# Nanobody variants against an NTF2-related export protein

The nanobody covers a surface of the NTF2-related export protein from Neoptera where helices meet the edge of a β-sheet. Aromatic and aliphatic side chains fill the middle of this patch, and polar residues line its rim. All structures and binding outcomes here are computed predictions, and none has been measured.

Target sequence: MPLNPHYEPMGQEFVKQYYVIFDNPATRALTATFFSHNDSFMTFEGEQVLGYYKIFEKVKSLPFQKVNRTLTNVDCQPTGDGGILMSVLGRLQCDDDPSLSFSQIFVLKPDTSPNAYYLSHDIFRLNIHDTE

Starting nanobody: QWQLVESGGGLVQAGGSLRLSCTASGFTGEISVMGWYRQTAGNEREWVALILKIGLTFYADSVKGRFTISRDNAKNTVYLQMNSLKPEDTAVYYCTAIVTDLDGEVTRYWGQGTPVTVSS

Here is the predicted structure of the unmutated complex.
Amino acid sequence: MPLNPHYEPMGQEFVKQYYVIFDNPATRALTATFFSHNDSFMTFEGEQVLGYYKIFEKVKSLPFQKVNRTLTNVDCQPTGDGGILMSVLGRLQCDDDPSLSFSQIFVLKPDTSPNAYYLSHDIFRLNIHDTE
Amino acid sequence: QWQLVESGGGLVQAGGSLRLSCTASGFTGEISVMGWYRQTAGNEREWVALILKIGLTFYADSVKGRFTISRDNAKNTVYLQMNSLKPEDTAVYYCTAIVTDLDGEVTRYWGQGTPVTVSS
């Protein structure tokens, strides 16, 4: 399977657009449309949510309004099926809450239509470590 | 003053085709996402297809393989080619756009809708 030779610019631009849409409450729920109805897994702070409809409800239920976000790194890799893996490290502040570090992993897979994609995987974690 | 103008809707027999278009004008800023939603009476608008400025496309499962979205960035126009139409595709189709203005504010816009009826 040929690797996607455009993985870097596509991955970087997708991550930018994802957060532009997600971080604004008026557009946030649109991010669910990046996921497939049956083939997508979102893990949000340990909660696994499967498929477009459940992901849409999860995103709609998030209690915060505005997110202020700073991306530290976005690393992109091509996958063997023509997709793109994206690893994001950064900070976010929801409304007036404290700023927190986060990590997020995205995988875009080619869809059945030419030039179509969907997010097959999304793993979001606040980088909060247990204390002793 | 901004506008999103849809065209191409109408009545078609099952198995037929229609092509919708939507032209955006009067926006200040970048139009990063364009696409189509549809709505049947008594229900919320349902995602159909989206296209990012960089050319990535995303489709609802119910339309994959039948609908094709495309975008002419120079004309700020999005198209939806709808083939192999089914009666369940009957809806009002709404164009949508996500725009980031010069101040960095992100806003979602909707067209007025174009009706599509697919008879059996």
């Amino acid at each position: 399977m040929p690797l996607n030779p455009h993985y870097e610019p596509m991955g970087q631009e997708f991550v930018k657009q994802y957060y532009v849409i997600f971080d604004n409450p008026a557009t946030r729920a649109l991010t669910a449309t990046f996921f497939s109805h049956n083939d997508s897994f979102m893990t949000f702070e340990g909660e696994q949510v499967l498929g477009y409809y459940k992901i849409f409800e999860k995103v709609k239920s998030l209690p915060f309004q505005k997110v202020n976000r700073t991306l530290t790194n976005v690393d992109c890799q091509p996958t063997g099926d023509g997709g793109i893996l994206m690893s994001v490290l950064g900070r976010l502040q929801c409304d007036d809450d404290p700023s927190l570090s986060f990590s997020q992993i995205f995988v875009l897979k080619p869809d059945t239509s030419p030039n179509a994609y969907y997010l097959s995987h999304d793993i979001f974690r606040l980088n909060i470590h247990d204390t002793e | 003053q901004w506008q999103l103008v849809e065209s191409g809707g109408g009545l078609v027999q099952a198995g037929g085709s229609l092509r919708l278009s939507c032209t955006a004008s009067g926006f200040t800023g970048e139009i990063s996402v364009m696409g189509w939603y549809r709505q049947t009476a008594g229900n919320e608008r349902e995602w159909v297809a989206l296209i990012l400025k960089i050319g990535l496309t995303f489709y609802a499962d119910s339309v994959k393989g039948r609908f094709t979205i495309s975008r002419d960035n120079a004309k700020n126009t999005v198209y939806l080619q709808m083939n192999s139409l089914k009666p369940e595709d009957t809806a009002v189709y709404y164009c949508t756009a996500i725009v980031t203005d010069l101040d960095g504010e992100v806003t979602r816009y909707w067209g007025q809708g174009t009706p599509v009826t697919v008879s059996s």

Numbering is sequential along each chain and follows no antibody scheme. At the start, the binder's CDR2 lies across target Phe14, Phe34 and Tyr117. CDR1 reaches target Gln17, while CDR3 meets target Val20, Asn24 and Leu30.

## E30Q+F58W

When E30Q+F58W is applied, binding is predicted to strengthen, and both mutations carry forward. In CDR2, Trp58 packs against target Phe14, Phe34 and Tyr117 as phenylalanine does, and adds hydrogen bonds to the backbone of the last two. Binder position 30 makes no lasting contact as either residue. Tryptophan, with its broad ring and polar NH, is the likelier source of the gain, though it is not tested alone.

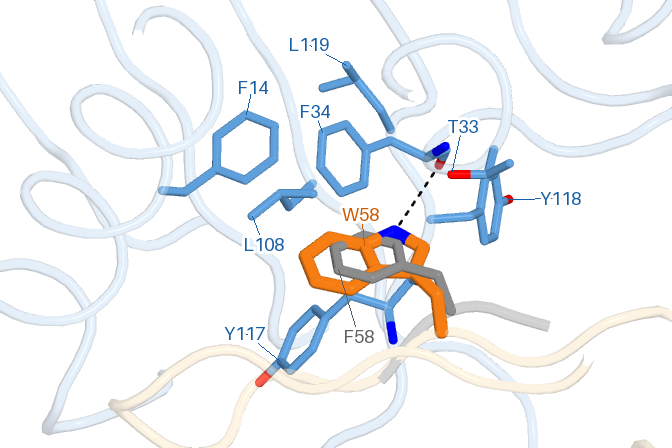
F58W among target Phe14, Phe34, Leu108 and Tyr117, with the old side chain gray, the new one orange and target residues blue. In every panel, a dashed line is a polar contact in that particular model; some don't hold up in repeat predictions, and the text doesn't count them.

## I54F+V106K

Against the best design so far, the I54F+V106K mutant loses heavily on predicted affinity and is set aside. Beforehand, binder Ile54 rests on target Pro9, Met10 and Glu13, and binder Val106 on target Val20 and Asn24. The mutant cannot be placed reliably, so its contacts are unknown. Either the bulky ring or the new charge could be responsible.

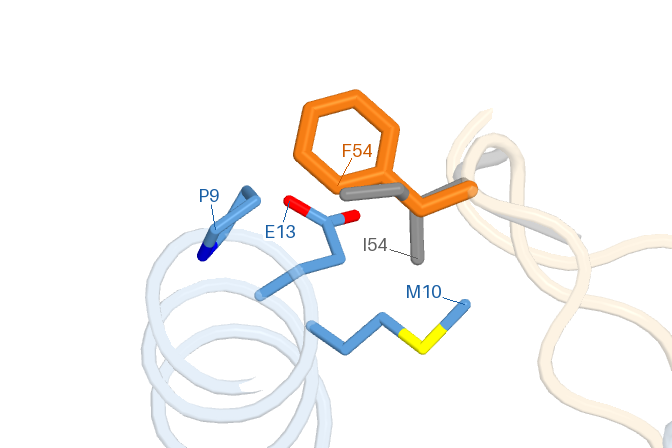
I54F beside target Pro9, Met10 and Glu13.

## I54N+R108Y

After I54N+R108Y, the binder is expected to hold the target far more loosely than the best design so far does, and neither mutation is kept. Binder Asn54 retains target Glu13 but gives up Pro9 and Met10. Binder Tyr108 lies against target Thr27 and Leu30, where arginine only grazes Leu30. Lost nonpolar packing at 54 may outweigh that addition, but the two effects are not separated.

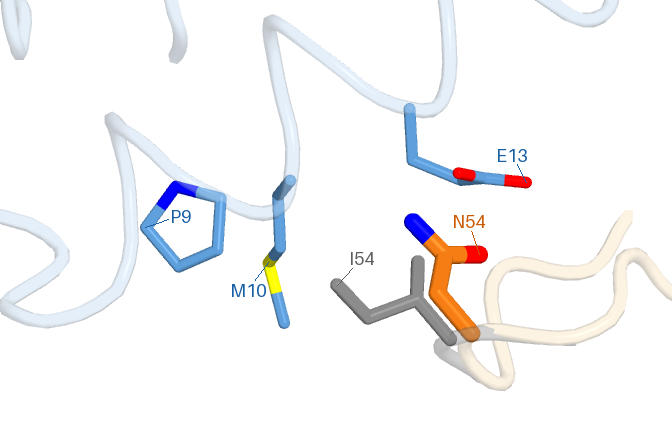
I54N with target Pro9, Met10 and Glu13.

## K53N+V106S

With K53N+V106S, modelled binding weakens sharply, and the pair is dropped. Binder position 53 only brushes target Glu13 either way. Binder Ser106 trades valine's packing for hydrogen bonds to target Thr27 and the Val20 backbone, while binder Leu52 loses target Phe14 and Gln17. The new polar bonds, which compete with water, may be poor compensation for the lost packing.

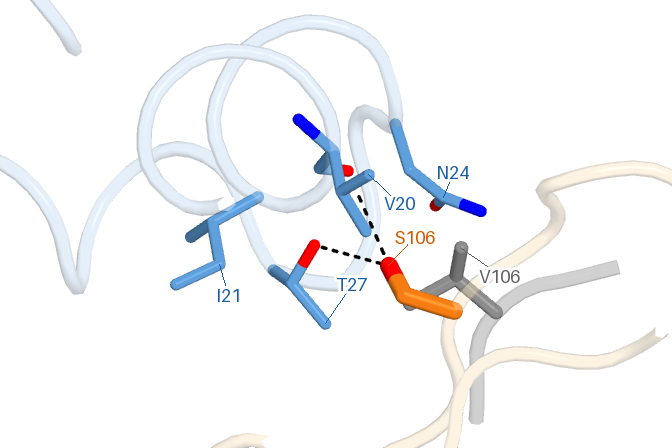
V106S near target Val20, Ile21, Asn24 and Thr27.

## L56M

Against the best design so far, the L56M mutant wins on predicted affinity and is carried forward. This CDR2 residue touches target Met10 and Tyr117 both before and after, so no new partner explains the gain. Methionine is longer than leucine, unbranched and flexible, and it plausibly fits the same hydrophobic space more closely.

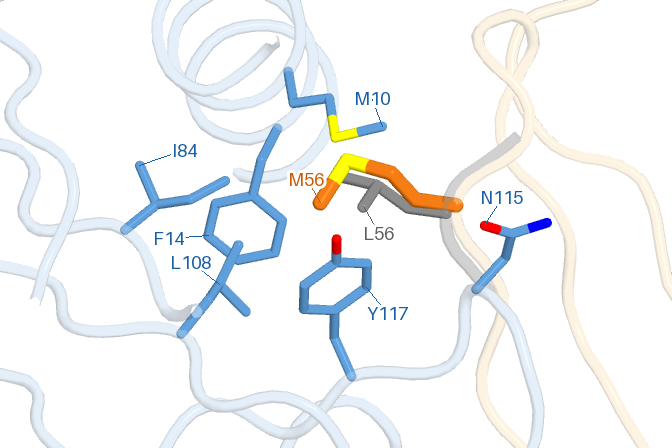
L56M among target Met10, Phe14, Leu108 and Tyr117.

## K53E

After K53E, the binder is predicted to hold on about as tightly as the best design so far, so Lys53 stays. The lysine hardly reaches target Glu13, and glutamate puts a like charge near it. Repulsion might be expected, but the tie suggests that this side chain is exposed enough to matter little.

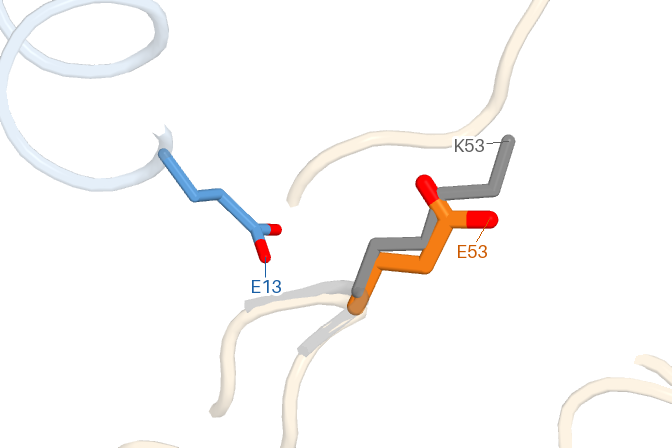
K53E next to target Glu13.

## M56F

When M56F is applied, computed binding weakens greatly, and Met56 remains. Binder Phe56 keeps target Met10 and Tyr117 and also reaches Leu108, yet binder Ile54 comes away from target Pro9. A rigid ring probably fits this space badly and displaces the neighboring part of CDR2. Touching more of the target does not guarantee a better fit.

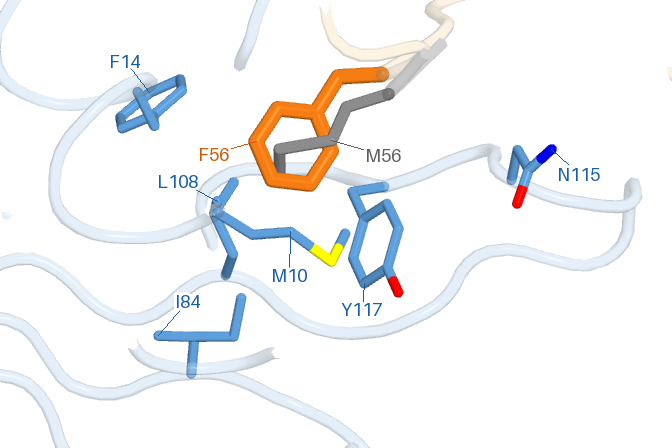
M56F among target Met10, Phe14, Leu108 and Tyr117.

## L52R+V106F

The L52R+V106F mutant falls far behind the best design so far on predicted affinity and is discarded. Before the change, binder Leu52 sits against target Phe14 and Gln17, and binder Val106 against target Val20 and Asn24. No dependable bound arrangement emerges afterward. Burying a charge at 52 and crowding position 106 are both possible causes.

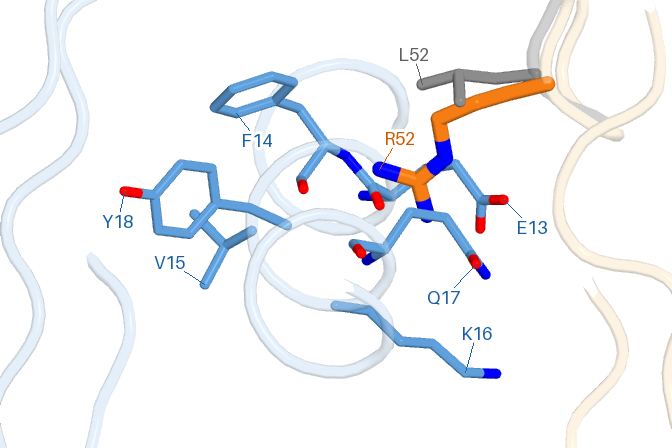
L52R laid onto the earlier design's pose, near target Glu13, Phe14 and Gln17.

## S32L+Y59F

After S32L+Y59F, the modelled grip is looser than that of the best design so far, and neither mutation stays. In CDR1, Leu32 exchanges serine's hydrogen bond to target Gln17 for packing against Val20. Binder Phe59 meets target Ala116 just as tyrosine does. The missing hydrogen bond is the more evident suspect, although Y59F may contribute.

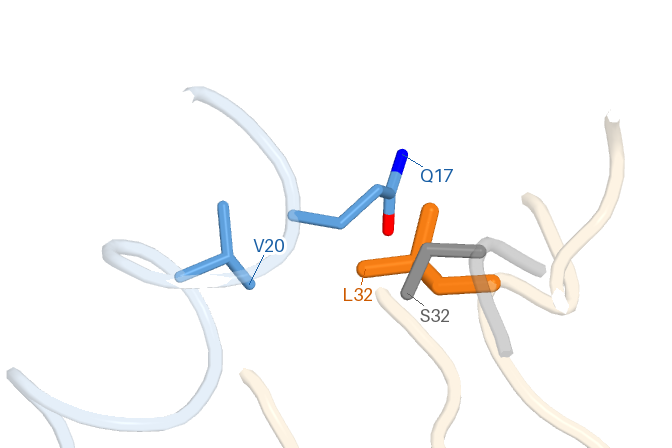
S32L beside target Gln17 and Val20.

## W58Y+R108G

With W58Y+R108G, binding is expected to weaken substantially, so the design is unchanged. Binder Tyr58 still meets target Phe14, Phe34 and Tyr117, but lacks tryptophan's contact with Leu108 and its hydrogen bonds to the target backbone. Binder Gly108 loses target Leu30. This fits a pocket that prefers tryptophan to smaller rings, though glycine could also loosen CDR3.

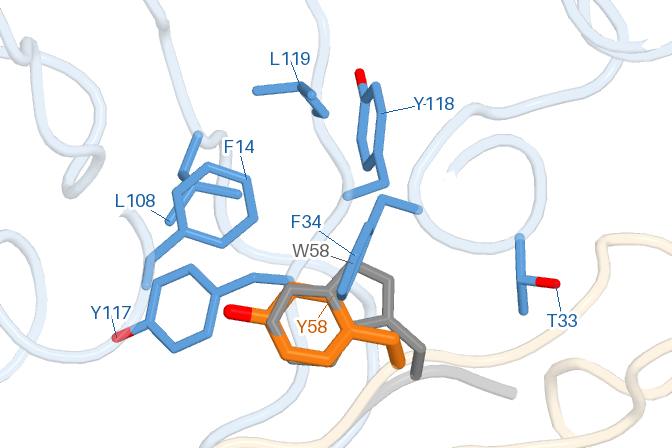
W58Y among target Phe14, Phe34, Leu108 and Tyr117.

## S32R+L52I

Against the best design so far, the S32R+L52I mutant loses by a wide margin on computed affinity and is not kept. Binder Arg32 lies along target Gln17 and Val20 without serine's hydrogen bond. Binder Ile52 keeps target Gln17 but loses Phe14, perhaps because it branches closer to the backbone than leucine. Either loss could account for the result.

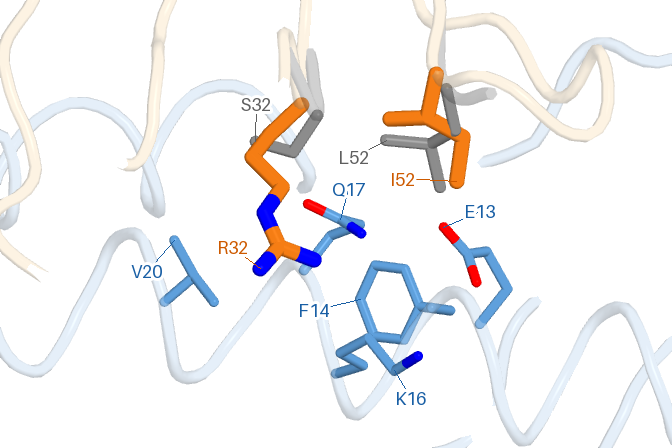
S32R+L52I with target Phe14, Gln17 and Val20.

## L52Y+R108G

After L52Y+R108G, the binder is predicted to hold on much more loosely than the best design so far, and both mutations are dropped. Binder Tyr52 stays on target Gln17 but swaps Phe14 for Phe34, and binder Ile54 loses target Pro9. Binder Gly108 leaves target Leu30 and only skims Thr27. The larger ring may shift CDR2, but R108G occurs in both this mutant and the W58Y one and could explain much of each decline.

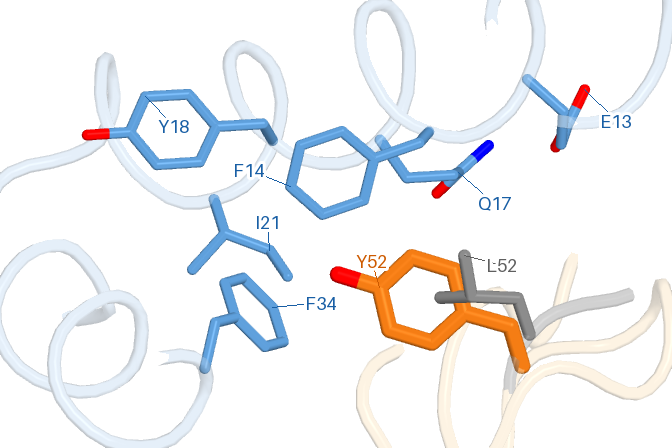
L52Y near target Phe14, Gln17 and Phe34.

## T57I+I98F

When T57I+I98F is applied, predicted binding weakens, and the pair is set aside. Binder Ile57 preserves the backbone pairing with target Asn115 and Tyr117. Lacking a hydroxyl, it replaces threonine's additional hydrogen bonds to the target's Asn115 and Ala116 backbone with simple packing. Binder Phe98 keeps target Ile21 and Leu30, while binder Leu52 loses target Gln17. The missing hydroxyl is a reasonable explanation, as is added bulk in CDR3.

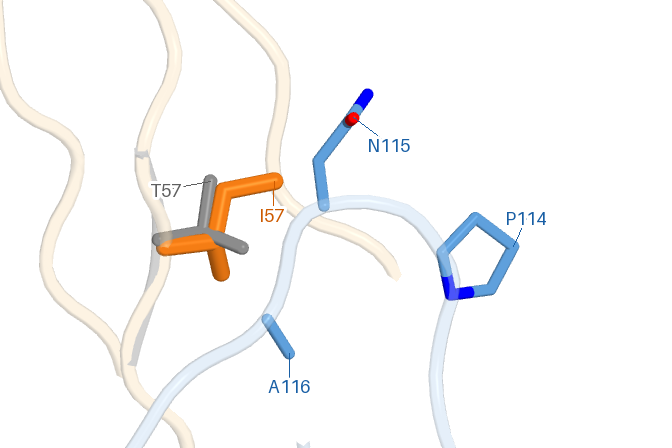
T57I alongside target Pro114, Asn115 and Ala116.

## S32F

The S32F mutant trails the best design so far by a long way on modelled affinity, so Ser32 stays. Binder Phe32 covers target Gln17 and Val20 but forfeits the hydrogen bond to Gln17, and binder Ile54 again loses target Pro9. Here the cost belongs to position 32 alone, which appears to suit a compact polar residue better than a large nonpolar one.

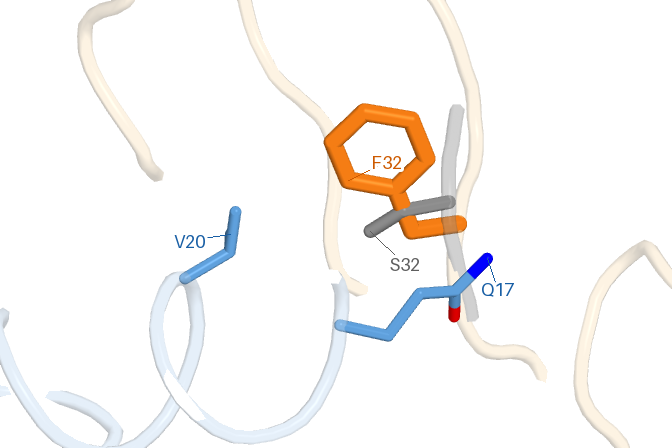
S32F beside target Gln17 and Val20.

## I54L+V106T

After I54L+V106T, the expected hold is about as tight as that of the best design so far, and neither mutation is adopted. Binder Leu54 keeps target Pro9 and Glu13 but loses Met10, and the binder backbone at 53 and 54 now hydrogen-bonds to Glu13. Binder Thr106, similar in shape to valine, stays against target Val20 and bonds through its backbone to Asn24. Both mutations may be neutral, or their effects may cancel.

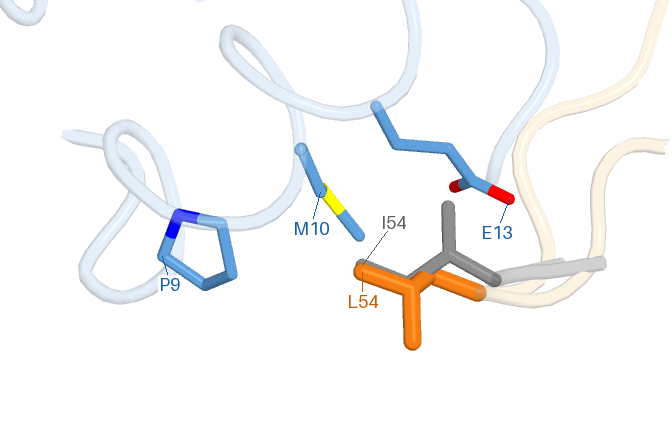
I54L with target Pro9, Met10 and Glu13.

## V33F+M56Y

With V33F+M56Y, binding is predicted to weaken severely, and the mutant is discarded. Binder Phe33 presses on target Gln17, Ile21 and Phe34, where valine makes only glancing contact. Binder Tyr56 keeps target Met10 but loses Tyr117. Nearby, binder Ile54 loses target Pro9, and binder Thr57 its bond to target Ala116. The resemblance to M56F suggests that a ring at 56 disturbs CDR2, although Phe33 may share the blame.

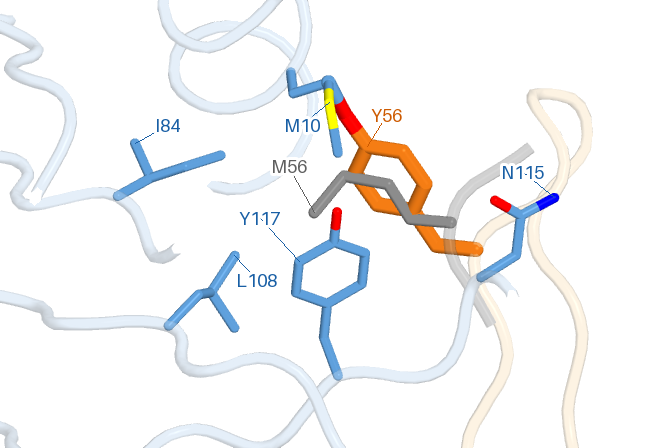
M56Y among target Met10, Leu108, Asn115 and Tyr117.

## S32N+I54L

Against the best design so far, the S32N+I54L mutant wins on predicted affinity, and both mutations are kept. Binder Asn32 preserves the hydrogen bond to target Gln17 and adds packing against it. With Leu54, the binder backbone at 53 and 54 again bonds to target Glu13, while binder Leu52 gains Glu13 and binder Met56 gains target Phe14. Since I54L only ties when paired with V106T, Asn32 may supply the advantage, but Thr106 could instead have masked a benefit from leucine.

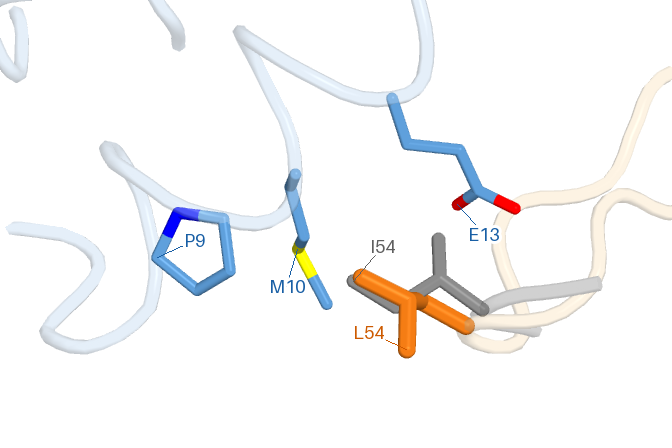
I54L beside target Pro9, Met10 and Glu13.

## E30Q+S32N+I54L+L56M+F58W

The best design overall combines these five mutations. Its predicted binding is far stronger than that of the starting nanobody, and its interface is modelled with confidence.

Final nanobody: QWQLVESGGGLVQAGGSLRLSCTASGFTGQINVMGWYRQTAGNEREWVALILKLGMTWYADSVKGRFTISRDNAKNTVYLQMNSLKPEDTAVYYCTAIVTDLDGEVTRYWGQGTPVTVSS

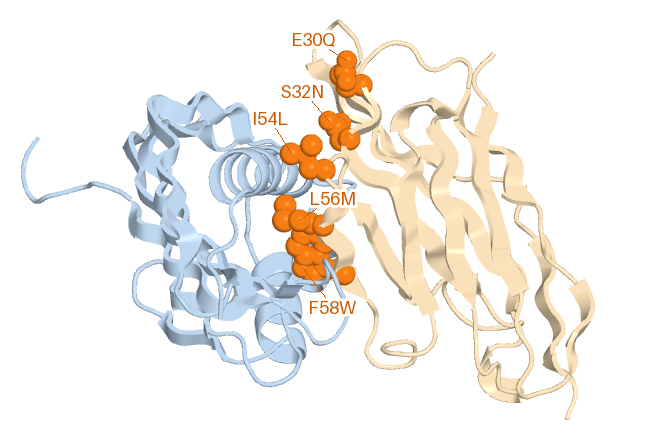
The whole final complex, with the target pale blue, the binder pale orange and side chains that differ from the start as orange spheres.

## What this target wants from a binder

The predictions favor an interface carried by CDR2. Tryptophan at binder position 58 combines packing among target Phe14, Phe34, Leu108 and Tyr117 with hydrogen bonds to the target backbone. Position 56 does best with flexible methionine, a preference supported by single mutations. Between them, Thr57 pairs with the target's strand edge and adjoining loop. Leucine suits position 52 over target Phe14, and an aliphatic residue suits 54 beside target Pro9.

At the rim, the predictions favor a small hydrogen-bonding residue, asparagine or serine, at binder position 32 facing target Gln17. Valine or the similarly shaped threonine fits at 106 against target Val20. Binder position 53 tolerates a charge reversal. The framework adds a salt bridge from Lys64 to target Asp111 and a hydrogen bond from Asp61 to target His37, but their worth is untested.

The clearest things to avoid are phenylalanine at binder positions 32 and 56, each very costly to predicted binding on its own. Paired mutations also argue, less directly, against leucine or arginine at 32, replacing Leu52 or Thr57, asparagine or phenylalanine at 54, tyrosine at 56 or 58, and glycine at 108. Serine, lysine and phenylalanine at 106 carry the same caution. Across this surface, the predictions favor side chains that fit the available space and preserve their neighbors' contacts over those that simply add bulk.